# Designing a nanobody against an exposed strand of ureidoglycolate hydrolase

An exposed β-strand poses two chemical problems at once. Its backbone offers hydrogen bonds to a partner that lines up precisely, while the nonpolar and charged side chains around it each need a suitable neighbour. Here that site belongs to ureidoglycolate hydrolase from flowering plants, and the binder is a nanobody. Every structure and binding verdict below is a prediction from a modelled interface, not a measurement.

Target sequence: MYDRFYIMHMQDRPLYFSNITHHASVTQCLGSITGGVWYLGLAKPSVLDSKERKEEDCNNDILQSPCGHFYVPPAVDEVRIFRISGPKFVKLEKGTWHAGPLFKGDSMDFYNLELNNTNVVDHTKHDFKEQNGVVFLVEE

Starting nanobody: QLQLVESGGGLVQAGGSMRLSCAASGTFSIKSMGWHRQAPGKQRELVAKIIGDKINYDDSVKGRFTISRDNTKNTVYLQMNSLKVEDTAVYYCAAITRSNTTILYWGQGTQVTVSS

The two are predicted to dock like this:
Amino acid sequence: MYDRFYIMHMQDRPLYFSNITHHASVTQCLGSITGGVWYLGLAKPSVLDSKERKEEDCNNDILQSPCGHFYVPPAVDEVRIFRISGPKFVKLEKGTWHAGPLFKGDSMDFYNLELNNTNVVDHTKHDFKEQNGVVFLVEE
Amino acid sequence: QLQLVESGGGLVQAGGSMRLSCAASGTFSIKSMGWHRQAPGKQRELVAKIIGDKINYDDSVKGRFTISRDNTKNTVYLQMNSLKVEDTAVYYCAAITRSNTTILYWGQGTQVTVSS
Repeated sequence: MYDRFYIMHMQDRPLYFSNITHHASVTQCLGSITGGVWYLGLAKPSVLDSKERKEEDCNNDILQSPCGHFYVPPAVDEVRIFRISGPKFVKLEKGTWHAGPLFKGDSMDFYNLELNNTNVVDHTKHDFKEQNGVVFLVEE
Repeated sequence: QLQLVESGGGLVQAGGSMRLSCAASGTFSIKSMGWHRQAPGKQRELVAKIIGDKINYDDSVKGRFTISRDNTKNTVYLQMNSLKVEDTAVYYCAAITRSNTTILYWGQGTQVTVSS
């Protein structure tokens, strides 16, 4: 069991992003300690299992991460931006793509729970600026 | 997905003129279009933008550069007159669209070199 629970002290997270990250093995729960307003860019999980890999073998969009999992990078139009405030937390299922937390102001603290059954570290990123020429802007 | 196609860059002597073009392709609701530039060793900076009827210029190019837009072709132009060596940069077209999210698109950039 490789679960982690800790406080993230975040600084200078402006209201735009061009990178999005997912973790194939981690379910993550995030919430602002103070209940302030923050934002999260999300895209649906795209981790492929062995059954889906056979169907996708003729598709040049399938990539393999350094840790060995297969995935399809999220398309620009699959990204959604969510505004969170108050006494809430967000559960990100395994493989969910996320960007953030993003917020106004200098800093914000978050509690973070990661549920993980392996010590293999996976930080798979997709760079929309490099690959697609785009930056997402968070509108208030 | 929006594609931005830039043209018109190259080499020009100081005091000369050059016109850049940027065509946006695809089915989109384009909120704004404009030009940025990045000189060697510097950060990318706004040159000119059009939002609806409103036009904004960086102070360094006012009176010398003119931005215009052909809405029927989703094309923006940058007319650059009285060019100076300090105008040398990679010029990037930028567009902001609104759909399910607000997205800033960048072109690949076109080199403008002003020689003395």

Numbering runs sequentially along each chain, without an antibody scheme. Residues belong to the binder unless marked as the target's.

The starting design, our initial running best, relies on its third binding loop, CDR3. Thr102, Leu104 and the adjoining framework residue Trp106 form backbone hydrogen bonds with target Leu137, Val135 and Gly133, respectively, much as neighbouring strands do in a sheet.

## CDR3 along the target strand

Thr101 rests on target Ile81, Thr102 meets target Leu137 and hydrogen-bonds to target Glu139, and Tyr105 covers target Val134. What does T101S/T102S/Y105K do in the first round? It is predicted to be severely damaging, and the nanobody cannot be placed reliably. Serine keeps threonine's hydroxyl but drops its methyl group, so lost packing may contribute, as may the new charge beside a valine.

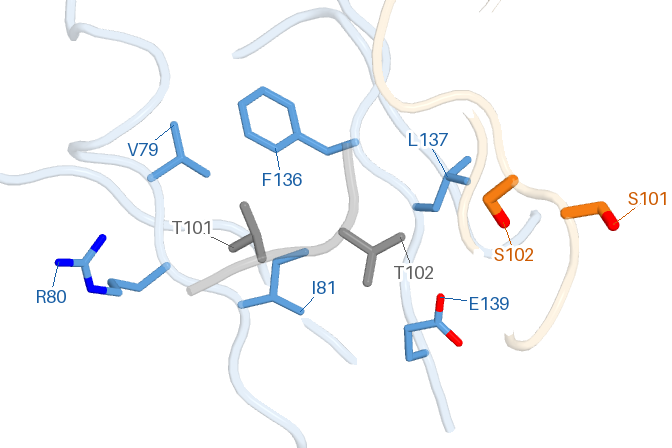
T102S and T101S are laid onto the earlier pose near target Ile81, Leu137 and Glu139, with old side chains gray, new ones orange and target residues blue. Here and below, any dashes link polar atoms that lie close in one sampled model; some don't hold up in repeat predictions, and the text doesn't count them.

Ile96 touches target Leu137, Leu104 lies against target Val135 and Leu137, and Tyr105 meets target Val134. How does I96T/L104K/Y105F fare? The variant is a far poorer predicted binder, with no dependable pose. Two hydrocarbon side chains become polar or charged, which plausibly suits this oily patch badly.

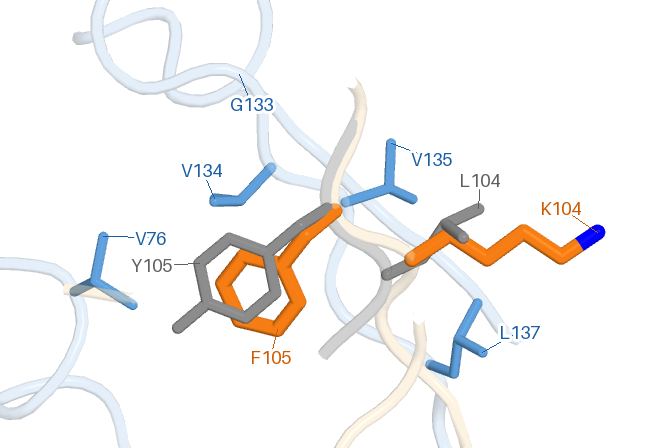
L104K and Y105F are overlaid on the earlier pose beside target Val134, Val135 and Leu137.

What about I30L/T101P/T102N, where Ile30 in CDR1 has no lasting contact, Thr101 touches target Ile81, and Thr102 engages target Leu137 and Glu139? The result is inferior by the score, and its placement is uncertain. Proline restricts the backbone and might distort the loop, but its effect cannot be separated from the other two.

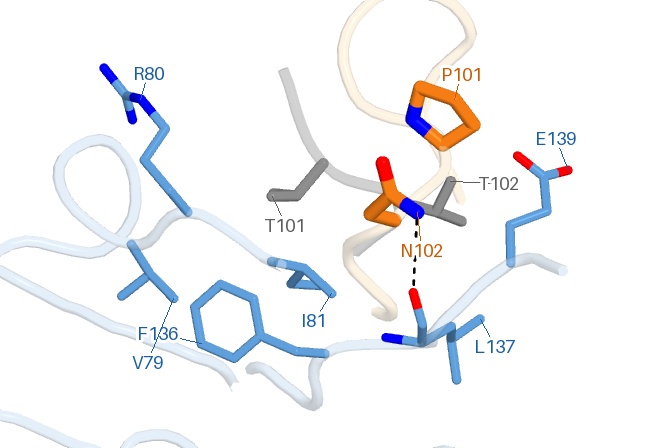
T102N and T101P appear with target Ile81, Leu137 and Glu139.

Neither Asp53 in CDR2 nor Thr97 in CDR3 steadily touches the target, whereas Leu104 contacts target Val135 and Leu137. What follows from D53G/T97L/L104M? The set is predicted to destabilize the complex greatly. No trustworthy pose emerges, and since methionine remains nonpolar, the contacts do not explain so large a loss.

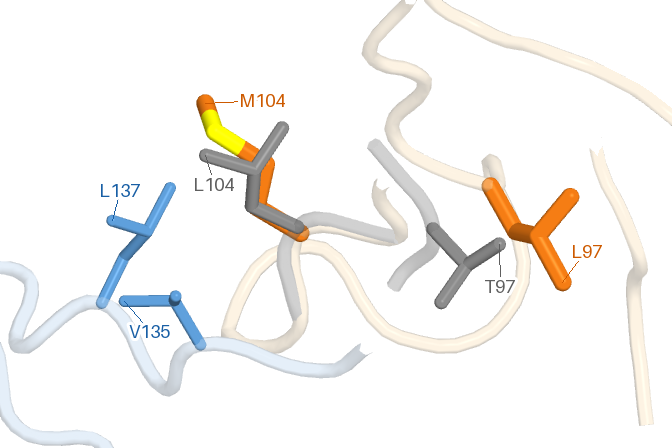
L104M and T97L are shown with target Val135 and Leu137.

Suppose Ile96 and Leu104, both against target Leu137, trade identities while Tyr105, over target Val134, becomes asparagine. Where does I96L/L104I/Y105N land? It is far inferior by the score, and its contacts are unresolved. Leucine and isoleucine branch at different carbons, so shape may matter, or the amide may be a poor partner for valine.

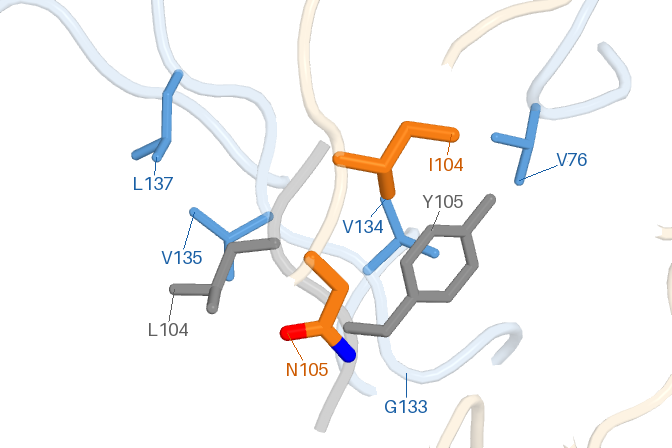
L104I and Y105N sit near target Val134, Val135 and Leu137.

## The Phe136 patch and its surroundings on the target

Asn100 hydrogen-bonds to the backbone of target Asp77 and leans on target Arg80. Ile103 covers target Val134 and Phe136, sharing that valine with Tyr105. What does N100S/I103R/Y105F bring? Heavy damage is predicted, with no clear binding geometry. Arginine probably pays a price for carrying charge onto a nonpolar surface, and serine may be too short for asparagine's hydrogen bond.

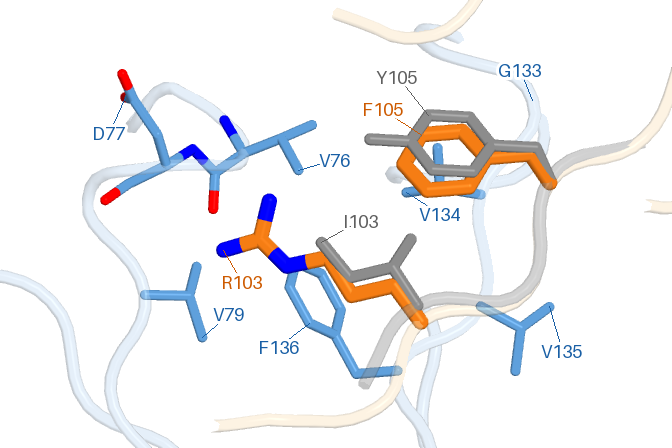
I103R and Y105F are placed on the earlier pose near target Val76, Val134 and Phe136.

Lys31 in CDR1 only grazes target Glu139, Thr102 hydrogen-bonds to it, and Ile103 lies on target Val134 and Phe136. How does K31S/T102S/I103M compare? It gives a much poorer predicted binder that has no settled pose. Threonine and isoleucine branch next to the backbone, which favors extended strands, so replacing both may loosen this segment.

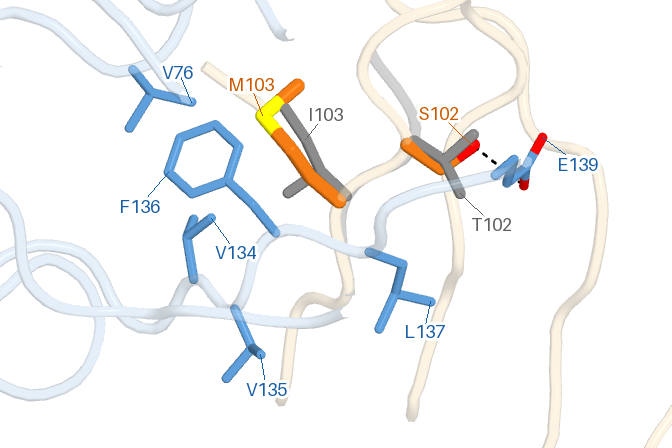
T102S and I103M are drawn with target Val134, Phe136, Leu137 and Glu139.

What happens with I96A/T102F/I103M, which alters two residues touching target Leu137 and the isoleucine on target Val134 and Phe136? Strong destabilization of the complex is predicted, and the new contacts cannot be assigned. All three replacements are nonpolar, which suggests that hydrophobicity is insufficient without a matching shape.

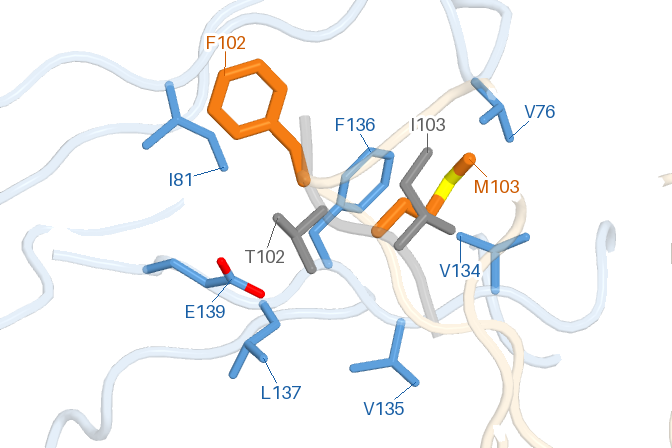
T102F and I103M appear beside target Ile81, Phe136 and Leu137.

Ile96 meets target Leu137, Asn100 bonds to target Asp77, and Ile103 contacts target Val134 and Phe136. Does I96F/N100L/I103P help or hurt? The combination is predicted to be highly damaging and yields no reliable pose. Leucine's side chain cannot hydrogen-bond, and proline may kink the chain between two residues that pair with the target backbone.

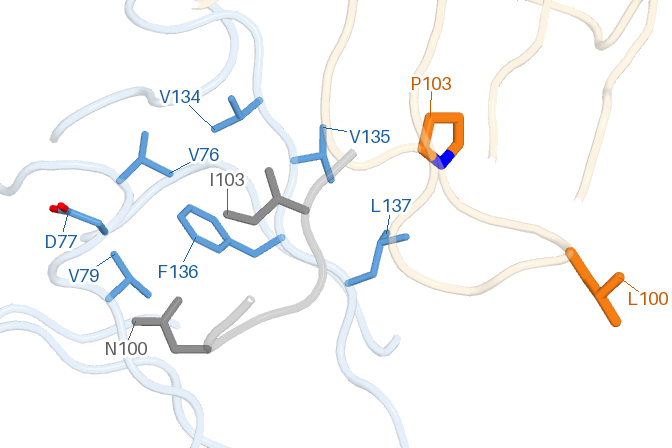
N100L and I103P are superimposed on the earlier pose near target Asp77, Val134 and Phe136.

## Between Ile81 and Leu137 on the target

With Thr101 on target Ile81, Ile103 on target Val134 and Phe136, and Tyr105 on the same valine, what comes of T101M/I103L/Y105T? By the score it is greatly inferior, and its position on the target is unclear. Losing branching near the backbone at 101 and 103 is one possible cause.

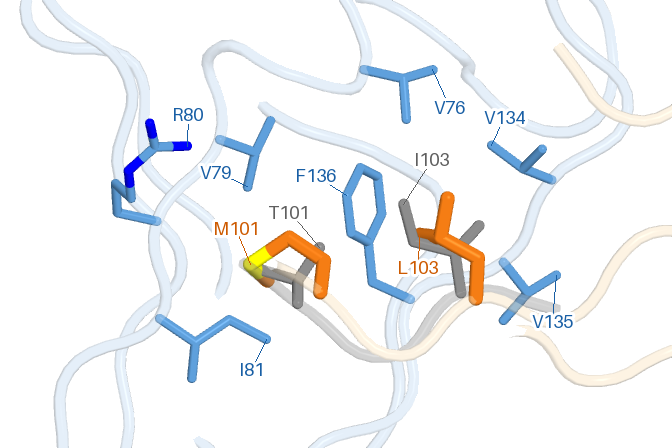
T101M and I103L are shown among target Ile81, Val134 and Phe136.

The next round changes the partners of target Ile81 (Thr101), Leu137 and Glu139 (Thr102), and Val134 (Tyr105). How does T101Q/T102L/Y105D perform? It is a far poorer predicted binder, without a credible pose. Aspartate is costly to strip of water beside a valine, and glutamine may fit less snugly than threonine, though no mutation is tested alone.

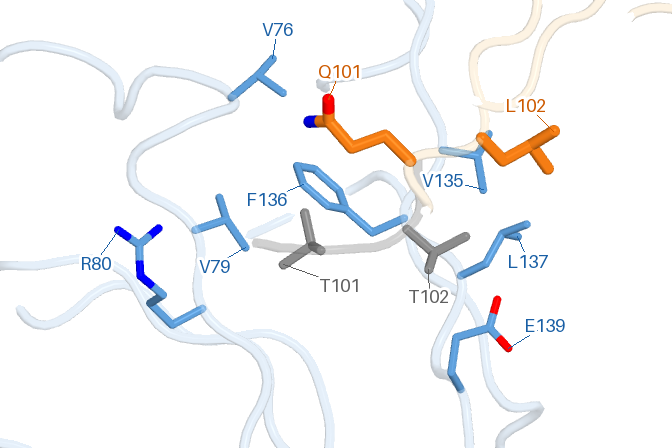
T102L and T101Q are laid over the earlier pose near target Arg80, Leu137 and Glu139.

Asn100 reaches target Asp77 and Arg80, Thr101 touches target Ile81, and Leu104 spans target Val135 and Leu137. What is the effect of N100G/T101F/L104W? These mutations are predicted to destabilize the complex sharply, leaving its geometry undefined. Two bulky rings may crowd the interface, while glycine removes a side chain and adds flexibility.

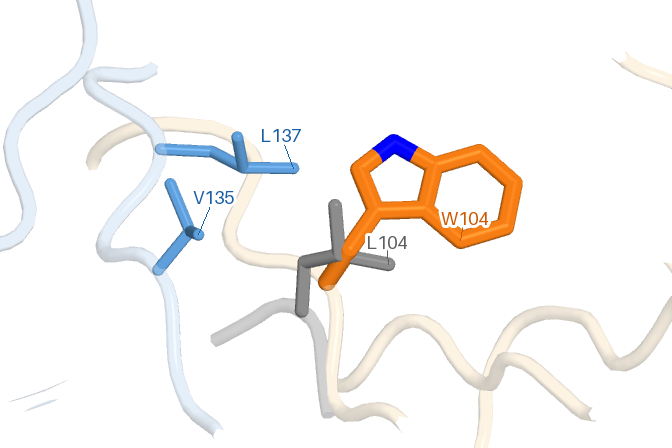
L104W is set onto the earlier pose beside target Val135 and Leu137.

Ile96 and Leu104 share target Leu137, and Thr101 adjoins target Ile81. What if all three take on charge through I96R/T101D/L104E? The change is predicted to be very damaging, and no convincing arrangement is found. The likely reason is that these hydrocarbon partners offer nothing to replace the water around a charged group.

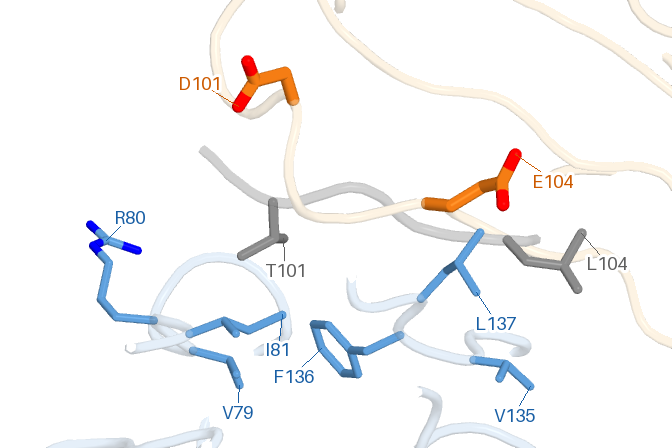
L104E and T101D appear with target Ile81, Val135 and Leu137.

Thr102 contacts target Leu137 and Glu139, Ile103 contacts target Val134 and Phe136, and Leu104 contacts target Val135 and Leu137. How does T102N/I103V/L104M turn out? It is a better predicted binder and becomes the running best, carrying all three mutations forward.

Asn102 keeps the backbone pairing with target Leu137, adds a hydrogen bond to that residue's backbone, and touches target Ile81, which Thr101 releases. Val103 retains its partners and also reaches target Val76. Met104 stays backbone-paired with target Val135 but packs only against target Leu137. Lys31 gains a salt bridge to target Glu140. The added polar contacts may outweigh the lost bond to target Glu139. Both T102N and L104M appeared in losing sets, so a combination's result need not apply to each member.

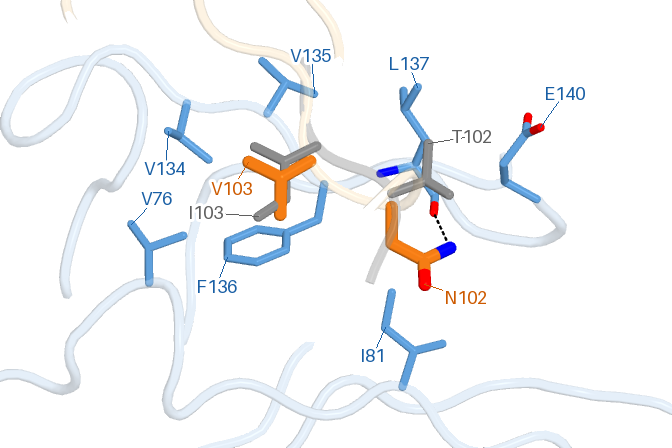
T102N and I103V are drawn with target Val76, Ile81, Phe136 and Leu137.

Now Asn102 touches target Ile81 and bonds to target Leu137, Val103 meets target Val76, Val134 and Phe136, and Tyr105 still covers target Val134. What does N102L/V103I/Y105V do? It is predicted to be strongly advantageous, and this variant takes over as the running best, with Met104 retained.

Leu102 preserves the backbone pairing and lies against target Leu137 and Glu139. The restored Ile103 keeps valine's partners, while Val105 merely brushes target Gly133 and Val134. Relative to the previous design, Ile96 gains contact with target Leu137, Asn100 bonds to the backbone of target Asp77, and Arg98 forms a salt bridge with target Glu139, although Lys31 loses its own. Leucine may complete a nonpolar cluster, and Val105 may favor a strand shape. Leu102 also occurred in a losing set with Gln101 and Asp105, so any benefit probably depends on its neighbours.

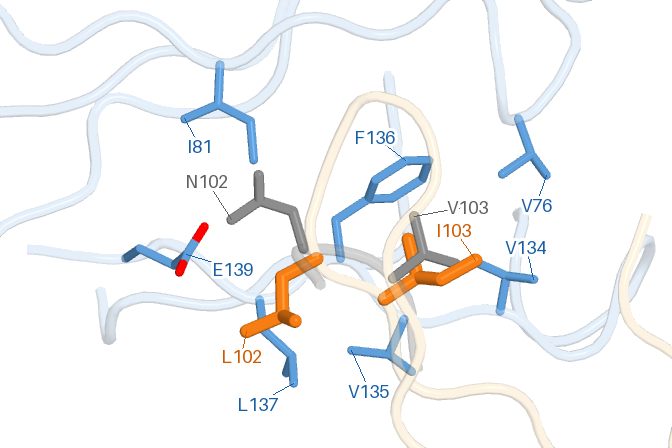
N102L and V103I sit among target Val76, Phe136, Leu137 and Glu139.

In this running best, Asn56 in CDR2 makes no persistent contact, Thr101 rests on target Ile81, and Leu102 meets target Leu137 and Glu139. What results from N56Y/T101K/L102N? The variant is far inferior by the score, cannot be placed with confidence, and is dropped. Asn102 suited an earlier interface, which casts suspicion on lysine beside target Ile81, though losing leucine's packing may also count.

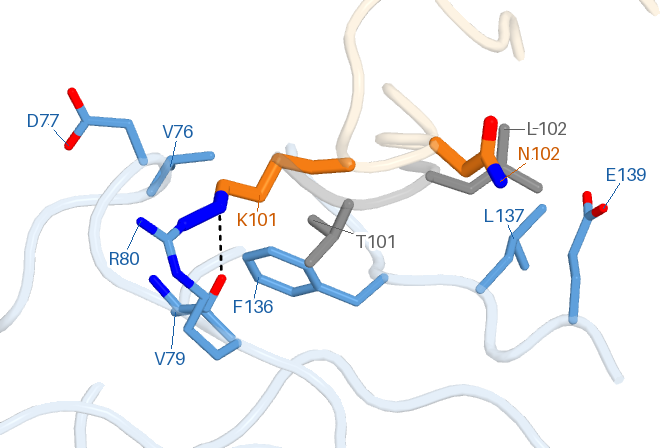
L102N and T101K are shown with target Arg80, Leu137 and Glu139.

## The interface as a whole

The best design overall comes from the fifteenth round and differs from the start by T102L/L104M/Y105V. It is a far better predicted binder than the starting nanobody, although its modelled interface is only moderately confident.

Final nanobody: QLQLVESGGGLVQAGGSMRLSCAASGTFSIKSMGWHRQAPGKQRELVAKIIGDKINYDDSVKGRFTISRDNTKNTVYLQMNSLKVEDTAVYYCAAITRSNTLIMVWGQGTQVTVSS

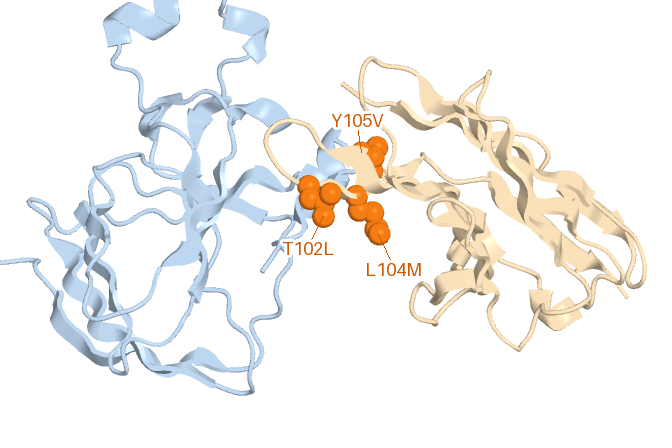
The final complex shows the target in pale blue and the binder in pale orange, with side chains that differ from the start as orange spheres.

The predictions favor a binder that pairs its backbone at 102, 104 and 106 with target Leu137, Val135 and Gly133, then covers the strand with medium-sized nonpolar side chains. Ile96, Leu102 and Met104 gather around target Leu137. Position 103 suits isoleucine or valine against target Val76, Val134 and Phe136, and valine can stand in for the aromatic ring at 105. Around this core, the favored design keeps compact Thr101 on target Ile81, Asn100 bonded to the backbone of target Asp77, and Arg98 paired with target Glu139. Framework Arg44 remains near target Lys129, a possible repulsion that no round tests.

The predictions disfavor combinations that put charge on the nonpolar patches, proline at 101 or 103, or large rings at 96, 101, 102 or 104, and every set that replaces Thr101 ranks lower. Because mutations always arrive in threes, these preferences describe combinations more securely than single residues.